User: An arginine on a target helix faces the acidic side chains of my 63-residue minibinder. The target is a sigma-54 factor interaction domain-containing protein from Thermodesulfobacteriota.

Target: MIPPLRERPEDIPLLVRAMVKEFQKRMGKKIESIPRKTLQALQSYSWPGNVRELRNLIEHAMILSKGKTLEVAVPNRAPSEKDGTGNLEDLERKHIVAVLEKSGWRIGGPGGAAGVLGLKRTTLQAKMKKLGIKRSNKPMPT

Starting design: SLPDDDEDIIMNSLSMFVAYMYAKGKFDEKAQKAYNFAKKLFDDDDFEDFLNRVDYYIKLFRQ

Structure prediction before any mutation:
Amino acid sequence: MIPPLRERPEDIPLLVRAMVKEFQKRMGKKIESIPRKTLQALQSYSWPGNVRELRNLIEHAMILSKGKTLEVAVPNRAPSEKDGTGNLEDLERKHIVAVLEKSGWRIGGPGGAAGVLGLKRTTLQAKMKKLGIKRSNKPMPT
Amino acid sequence: SLPDDDEDIIMNSLSMFVAYMYAKGKFDEKAQKAYNFAKKLFDDDDFEDFLNRVDYYIKLFRQ
């Protein structure tokens, strides 16, 4: 018996790439990237319809896609926007994002953003929550 | 919960192993168990860090 997709989230990126490859040929479209936020949302969904539901969702997204990036409408919680004031918060956010981009959005470990910023891993994570910093649409490599 | 230093070491080691097995087309039951263990061990923010490390190491192992 094959386990449900919700119990094997690591297979979802592979399955999505295979499905996109199949649909590219059928529809004459080329998708060059799949946003990381999209993959994370797909991995967090419960998949009551399992692989069949995933395939239908990707097919529908391929039909609606106009560009080189696959945009899939998966329910997820939007971050709360807080009242931001002052240029210092914006400057801090931009600096932290710049360091995160260079580190591949790794927080800890060798070359991680926390070390570059001189912060503990947990302190950086708390600052990211306060500033509304989340990794958005990063393409998954093929 | 684990102390921060120990959690970081475990996260890095698990992410390297999962990434290696995935990148080399060798993803097996042990790699699956390591991934599932990480998912259970780490909260949402830490699991995001784990996944970003996996992505980094996949790219490194494919070079």
């Amino acid at each position: 018996m094959i386990p449900p997709l919700r119990e094997r989230p690591e297979d979802i990126p592979l399955l999505v790439r295979a499905m996109v490859k199949e649909f590219q040929k059928r529809m004459g479209k080329k998708i060059e990237s799949i946003p990381r936020k999209t993959l994370q949302a797909l991995q967090s969904y419960s998949w009551p319809g399992n692989v069949r539901e995933l395939r239908n969702l990707i097919e529908h997204a391929m039909i609606l896609s106009k560009g080189k990036t696959l945009e899939v409408a998966v329910p997820n919680r939007a971050p709360s926007e807080k009242d931001g004031t002052g240029n210092l918060e914006d400057l801090e956010r931009k600096h932290i994002v710049a360091v995160l981009e260079k580190s591949g959005w790794r927080i800890g470990g060798p070359g991680g953003a926390a070390g570059v910023l001189g912060l503990k891993r947990t302190t950086l994570q708390a600052k990211m929550k306060k500033l509304g910093i989340k990794r958005s649409n990063k393409p998954m490599p093929t | 919960s684990l102390p921060d230093d120990d959690e970081d070491i475990i996260m890095n080691s698990l992410s390297m192993f999962v990434a290696y097995m995935y990148a080399k087309g060798k993803f097996d039951e042990k790699a699956q168990k390591a991934y599932n263990f990480a998912k259970k061990l780490f909260d949402d923010d830490d699991f995001e860090d784990f996944l970003n490390r996996v992505d980094y190491y996949i790219k490194l192992f494919r070079q």

Reply: That arginine is the target's R121. All structures and outcomes here are computed predictions, so real binding may differ.

User: Binder Y56, in helix 3, rests against target R106, while D4, in helix 1, grazes target R121 and T122. Characterise the effect of D4R/Y56H.

Reply: Strongly unfavourable: predicted binding falls far below the start, and no reliable pose emerges. Arginine may be repelled by this basic site, and histidine may cover R106 less well.

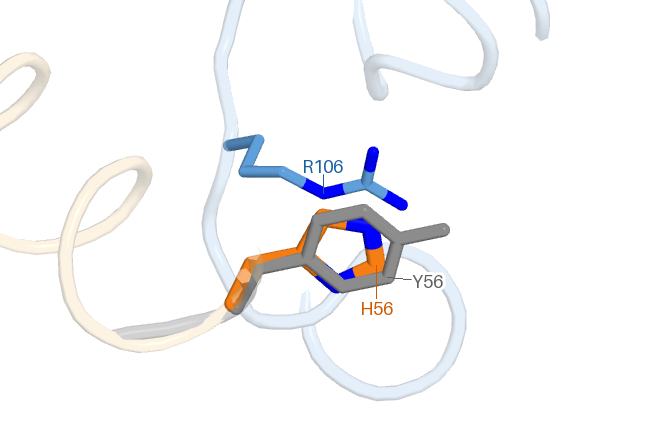
Y56H overlaid on the earlier pose, with the old side chain gray, the new one orange and target R106 blue. Dashes in these pictures mark polar contacts in a single prediction; the description keeps to bonds found in a majority of the models.

User: In binder helix 3, N52 hydrogen-bonds to target R135 and the W105 backbone, and lies against W105 and R106. Binder E48 just reaches R135. Claim: E48L/N52F beats the start. Agree or disagree?

Reply: Disagree; it is predicted to bind far worse, with no dependable placement. Phenylalanine cannot supply asparagine's side-chain hydrogen bonds, a plausible cause, though E48L may contribute.

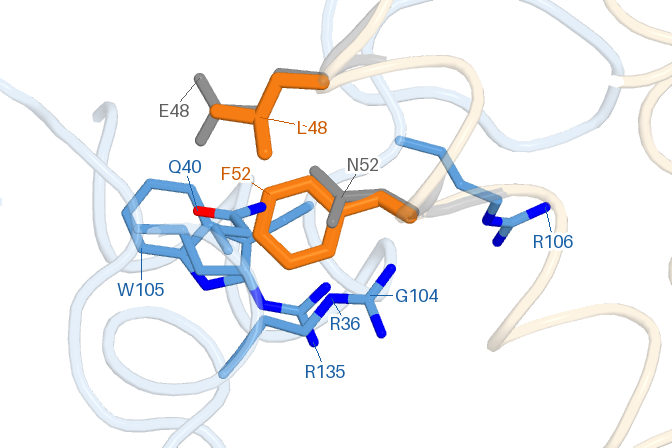
E48L/N52F on the earlier pose, with target W105, R106 and R135.

User: Binder D55, in helix 3, skims target R135 and P141, beside Y56 on target R106. Is it correct that D55P/Y56K outperforms the start?

Reply: Incorrect; it underperforms badly in the prediction, and its position is uncertain. Proline probably disturbs the helix, while lysine puts a positive charge near R106.

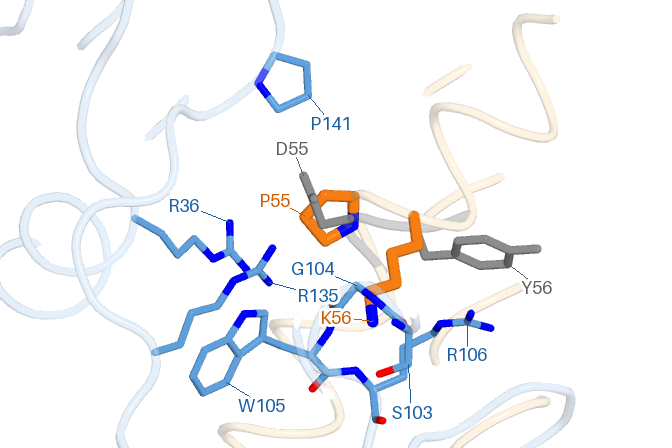
D55P/Y56K on the earlier pose, with target R106, R135 and P141.

User: Does D55Y/Y56R, replacing those same residues by target R135 and R106, make the binder stick better?

Reply: No, modelled binding is much worse, without a trustworthy pose. Losing an acid and adding a base likely suits this arginine-rich surface poorly.

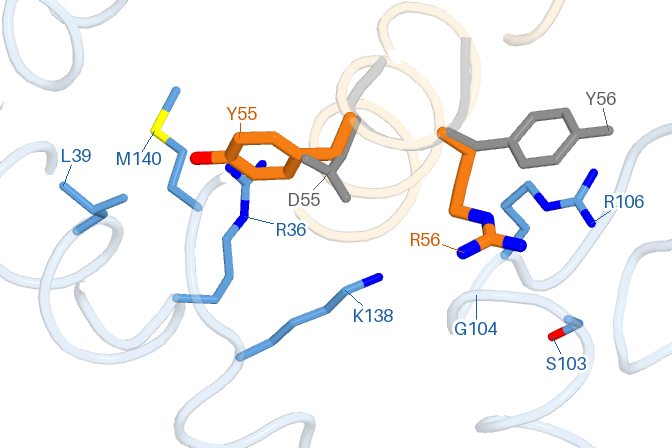
D55Y/Y56R on the earlier pose, with target R106, K138 and M140.

User: Binder D8, in helix 1, hydrogen-bonds to the target's G109 backbone, and D45, in helix 3, forms a salt bridge with target K129. Is binding better after D8S/D45E, or not?

Reply: Not. It is expected to be far worse, and no clear pose appears. Serine may fall short of G109, or glutamate may carry its charge too far out.

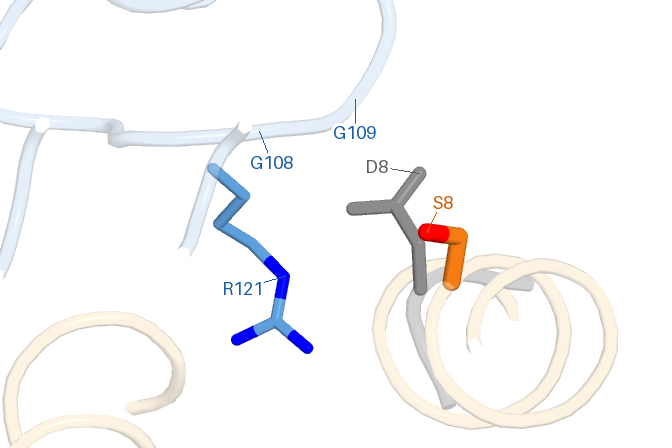
D8S on the earlier pose, with target G108, G109 and R121.

User: Binder E7, in helix 1, forms a salt bridge with target R121. Binder R53, in helix 3, lies against target R106 and G108, near R121's like charge. What does E7D/R53D do?

Reply: It is unfavourable: predicted binding suffers, and the pose is unresolved. Reversing the charge looks attractive, but the shorter side chains may lose the packing and the salt bridge.

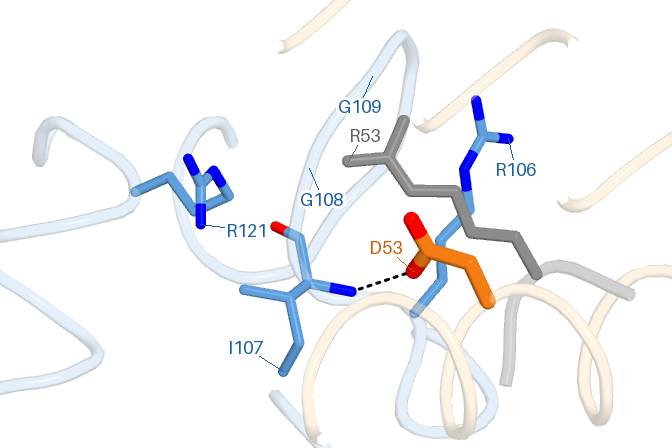
R53D with target R106, G108 and R121.

User: Binder N52 hydrogen-bonds to target W105 and R135, and Y57, also in helix 3, brushes target P110. Claim: N52Y/Y57H is a better binder. Agree?

Reply: Disagree; computed binding is far worse, with no convincing placement. As with phenylalanine, a bulky ring probably fits poorly where the small amide sits, although Y57H clouds the comparison.

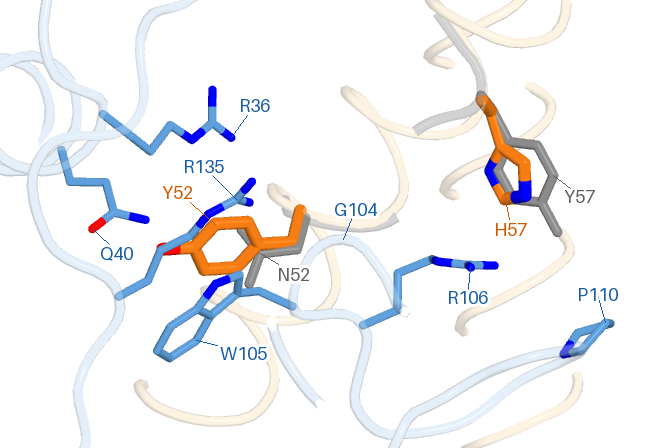
N52Y/Y57H on the earlier pose, with target W105, P110 and R135.

User: In binder helix 3, D46 pairs with target R121 and hydrogen-bonds to Q125, while K59 has no lasting target contact. Does D46E/K59E outperform the start?

Reply: No; predicted performance is on par, so the start remains the current lead. E46 keeps the salt bridge but loses Q125, and E59 stays out of contact. The pose shifts, bringing binder D4 against target T122 and giving binder D45 a backbone hydrogen bond with Q125, which may compensate.

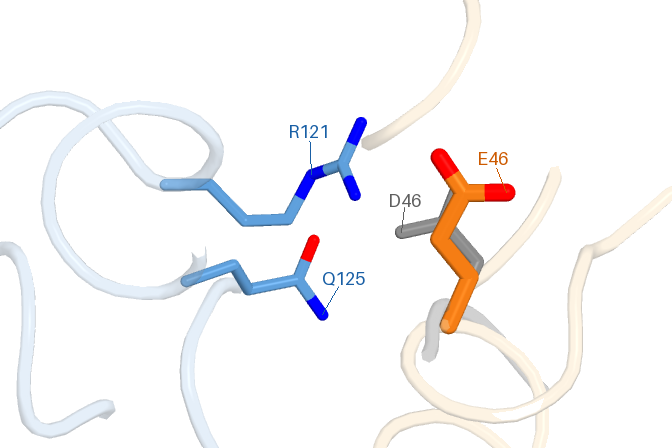
D46E with target R121 and Q125.

User: Binder D4 only grazes target R121 and T122, as D55 does target R135 and P141. Does D4E/D55E make the binder stick better?

Reply: Yes, it improves predicted binding and becomes the current lead. E4 hydrogen-bonds to the R121 and T122 backbones and to the T122 side chain, also nestling against T122. E55 forms a salt bridge with R135. An extra methylene apparently brings each acid within reach, though their separate shares are unknown.

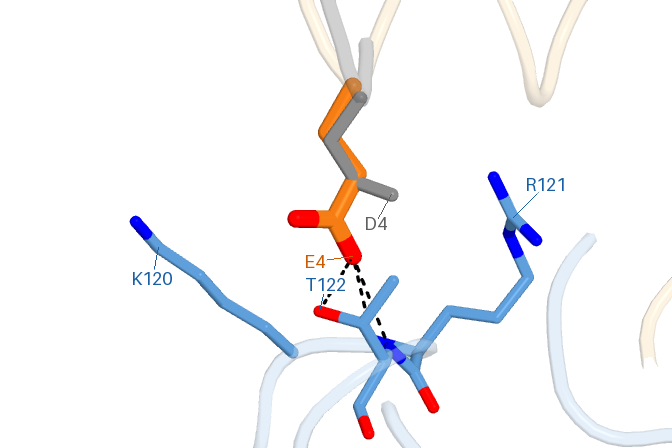
D4E with target K120, R121 and T122.

User: Binder E7 pairs with target R121, and R53 lies on target R106 and G108. Is binding better after E7L/R53Q, or not?

Reply: Not better; it is about unchanged in the prediction, so the current lead stands. Q53 stays against R106 and hydrogen-bonds to the G108 backbone, but L7 hardly reaches R121. Binder D8 trades its hydrogen bond to target G109 for packing against R121. Gains and losses may cancel.

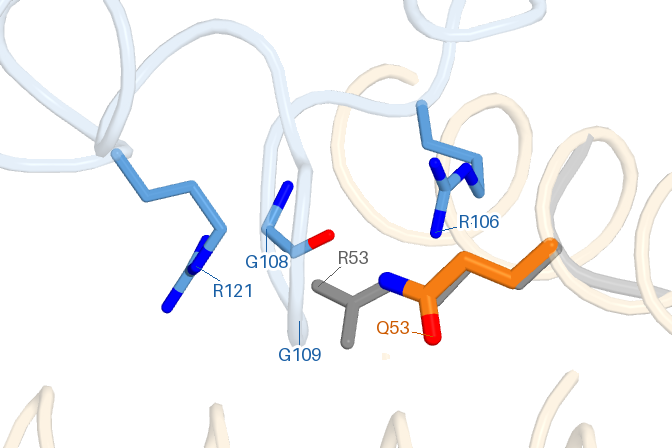
R53Q with target R106, G108 and R121.

User: Binder M11, in helix 1, skims target R121, whose charge also lies near binder R53. Characterise the effect of M11I/R53Q.

Reply: Favourable: modelled binding improves, and both substitutions are carried forward. Q53 again meets target R106 and hydrogen-bonds to the G108 backbone, while binder N12 settles against target G109. Replacing a repelled charge with a hydrogen-bonding amide plausibly helps. I11 still only skims R121, so its contacts leave its role unexplained.

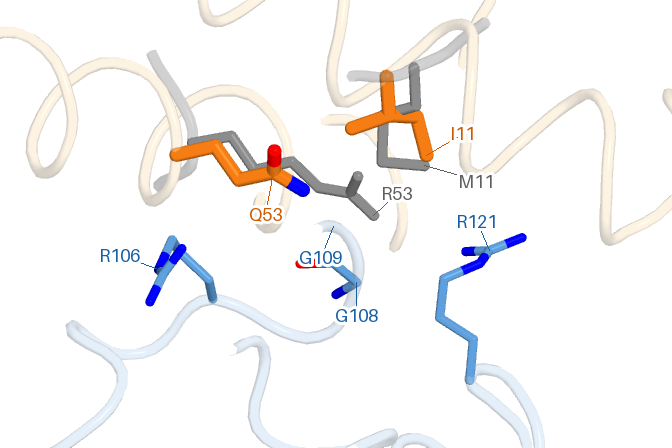
M11I/R53Q with target R106, G108, G109 and R121.

User: Binder D46 holds target R121 and Q125, and E48 brushes target R135. Claim: D46Y/E48H beats the current lead. Agree or disagree?

Reply: Disagree; it is expected to bind far worse, and has no reliable pose. Both substitutions remove negative charge, and tyrosine cannot keep the R121 salt bridge, which likely matters.

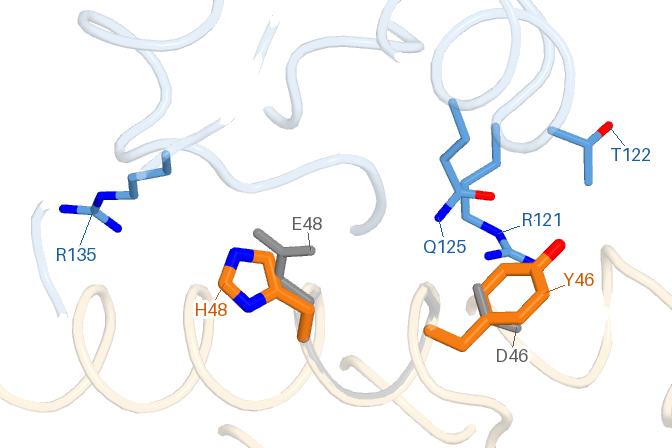
D46Y/E48H on the earlier pose, with target R121, Q125 and R135.

User: Binder D45 pairs with target K129, and Y56 covers target R106. Is it correct that D45A/Y56Q outperforms the current lead?

Reply: Incorrect; it falls far behind in predicted binding and cannot be placed with certainty. Alanine gives up the charge and glutamine the aromatic face; either loss could be responsible.

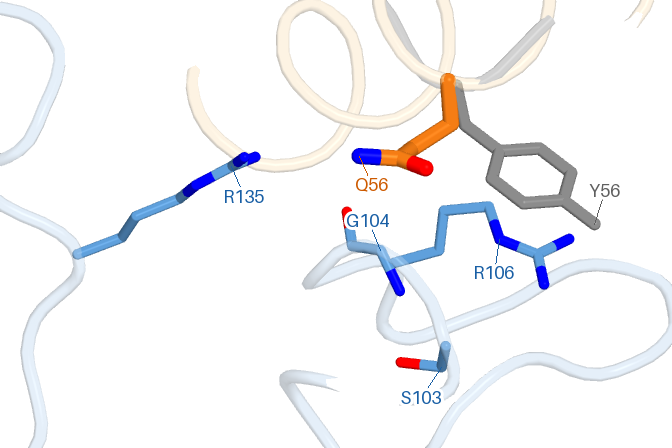
Y56Q on the earlier pose, with target R106 and R135.

User: Binder D49, in helix 3, hydrogen-bonds to the target's I107 and G108 backbones and leans on I107. Binder D45 pairs with target K129. Does D45N/D49T tighten binding?

Reply: No, computed binding is much worse, with no settled pose. Asparagine cannot form a salt bridge, and threonine probably cannot grip the loop's backbone as a carboxylate does.

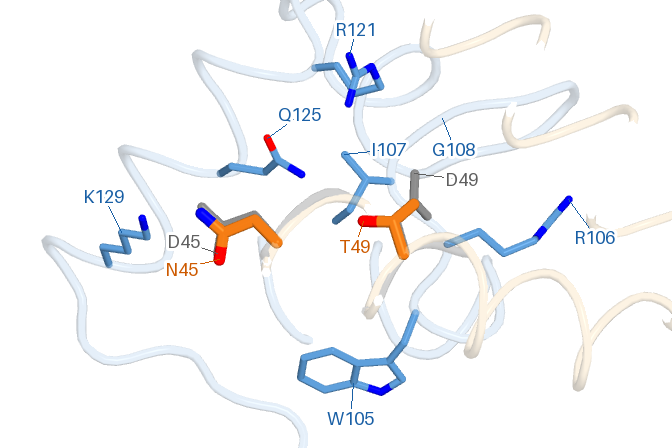
D45N/D49T on the earlier pose, with target I107, G108 and K129.

User: Binder E7 still pairs with target R121, while L51, in helix 3, makes no persistent target contact. Is binding better after E7L/L51Q, or not?

Reply: Better, yes, by prediction, and this design becomes the current lead. L7 only brushes R121, and Q51 stays out of contact. However, binder D8 and D49 gain salt bridges to R121, and binder E4 packs against it. Removing E7 may free that arginine for other partners. Yet E7L brings no gain in the earlier pairing, so the background or L51Q may matter.

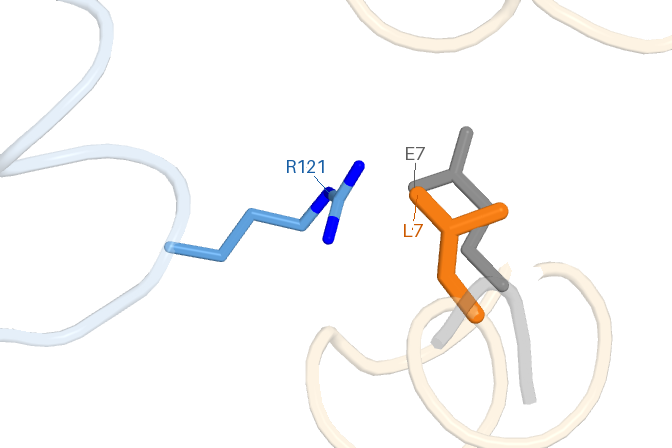
E7L with target R121.

User: Binder E4 now lies along target K120, R121 and T122, and N52 hydrogen-bonds to target W105 and R135. Characterise the effect of E4D/N52Y.

Reply: Strongly unfavourable: predicted binding drops sharply. The binder adopts a different pose, with D4 out of steady contact and Y52 against K120. A shorter acid and a bulky ring probably undo both anchors.

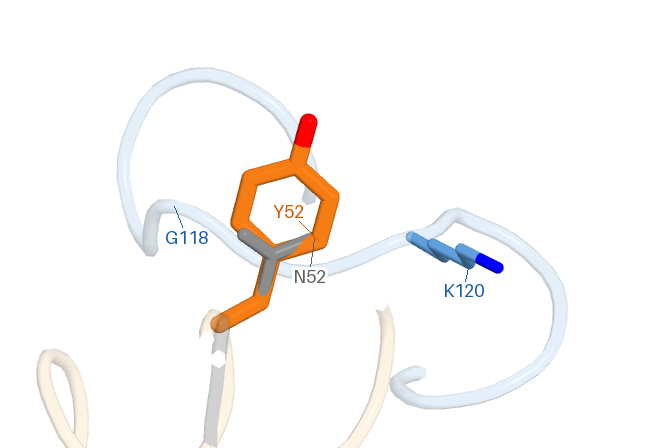
N52Y with target G118 and K120, the old binder overlaid on the new pose.

User: Binder D46 engages target R121 and Q125, and Q53 touches target R106 and hydrogen-bonds to G108. Claim: D46N/Q53F beats the current lead. Agree?

Reply: Disagree; it is modelled to bind far worse. N46 hydrogen-bonds to R121 and Q125 but loses the salt bridge, and F53 touches R106 and G108 without the hydrogen bond. Packing also shifts: binder L7 meets R121 and D8 meets target G109, while binder E4 leaves target K120 and N12 leaves G109. The new packing seemingly cannot replace the lost polar interactions.

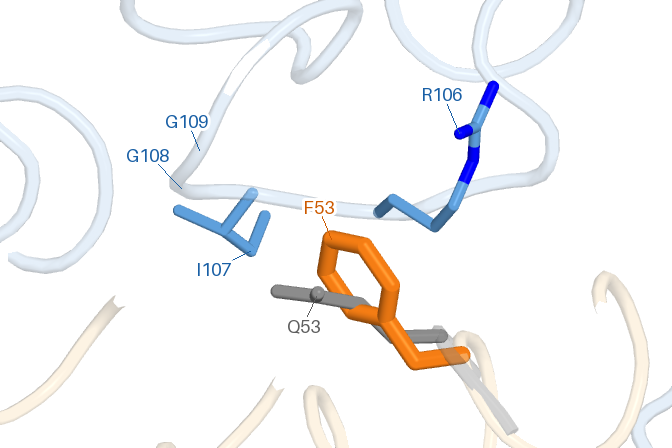
Q53F with target R106, I107, G108 and G109.

User: Which design is best overall, and what does this target want?

Reply: The best carries D4E/E7L/M11I/L51Q/R53Q/D55E. It is predicted to bind far better than the start, with a confidently modelled interface.

Final design: SLPEDDLDIIINSLSMFVAYMYAKGKFDEKAQKAYNFAKKLFDDDDFEDFQNQVEYYIKLFRQ

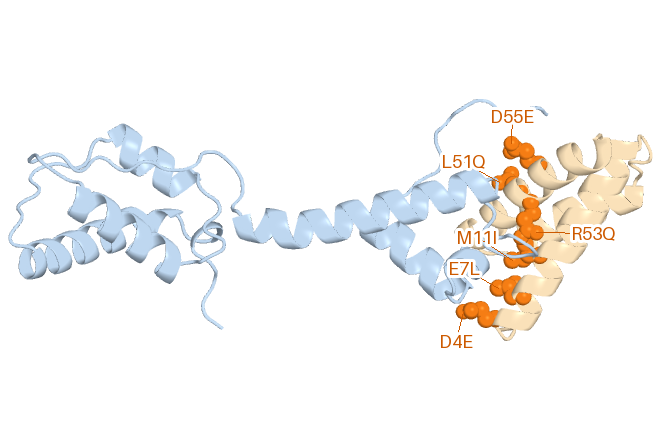
The final complex, with the target pale blue, the binder pale orange and side chains that differ from the start as orange spheres.

The predictions favor acids of suitable length against this basic surface. Binder D8, D46 and D49 surround target R121, and binder D45 meets target K129. Glutamate suits binder positions 4 and 55, reaching target T122 and R135 respectively, while position 7 need not be acidic.

Along the target's W105 to G109 loop, they favor side chains that hydrogen-bond to backbone, namely binder D8, D49, N52 and Q53, with the ring of Y56 against target R106. Binder Y22 also hydrogen-bonds to the target's T142 backbone.

They disfavor added positive charge, proline in helix 3, aromatic rings at binder positions 46, 52 or 53, replacing Y56, and neutralising D8, D45, D46 or D49. Because the substitutions come in pairs, each single-position preference remains an inference.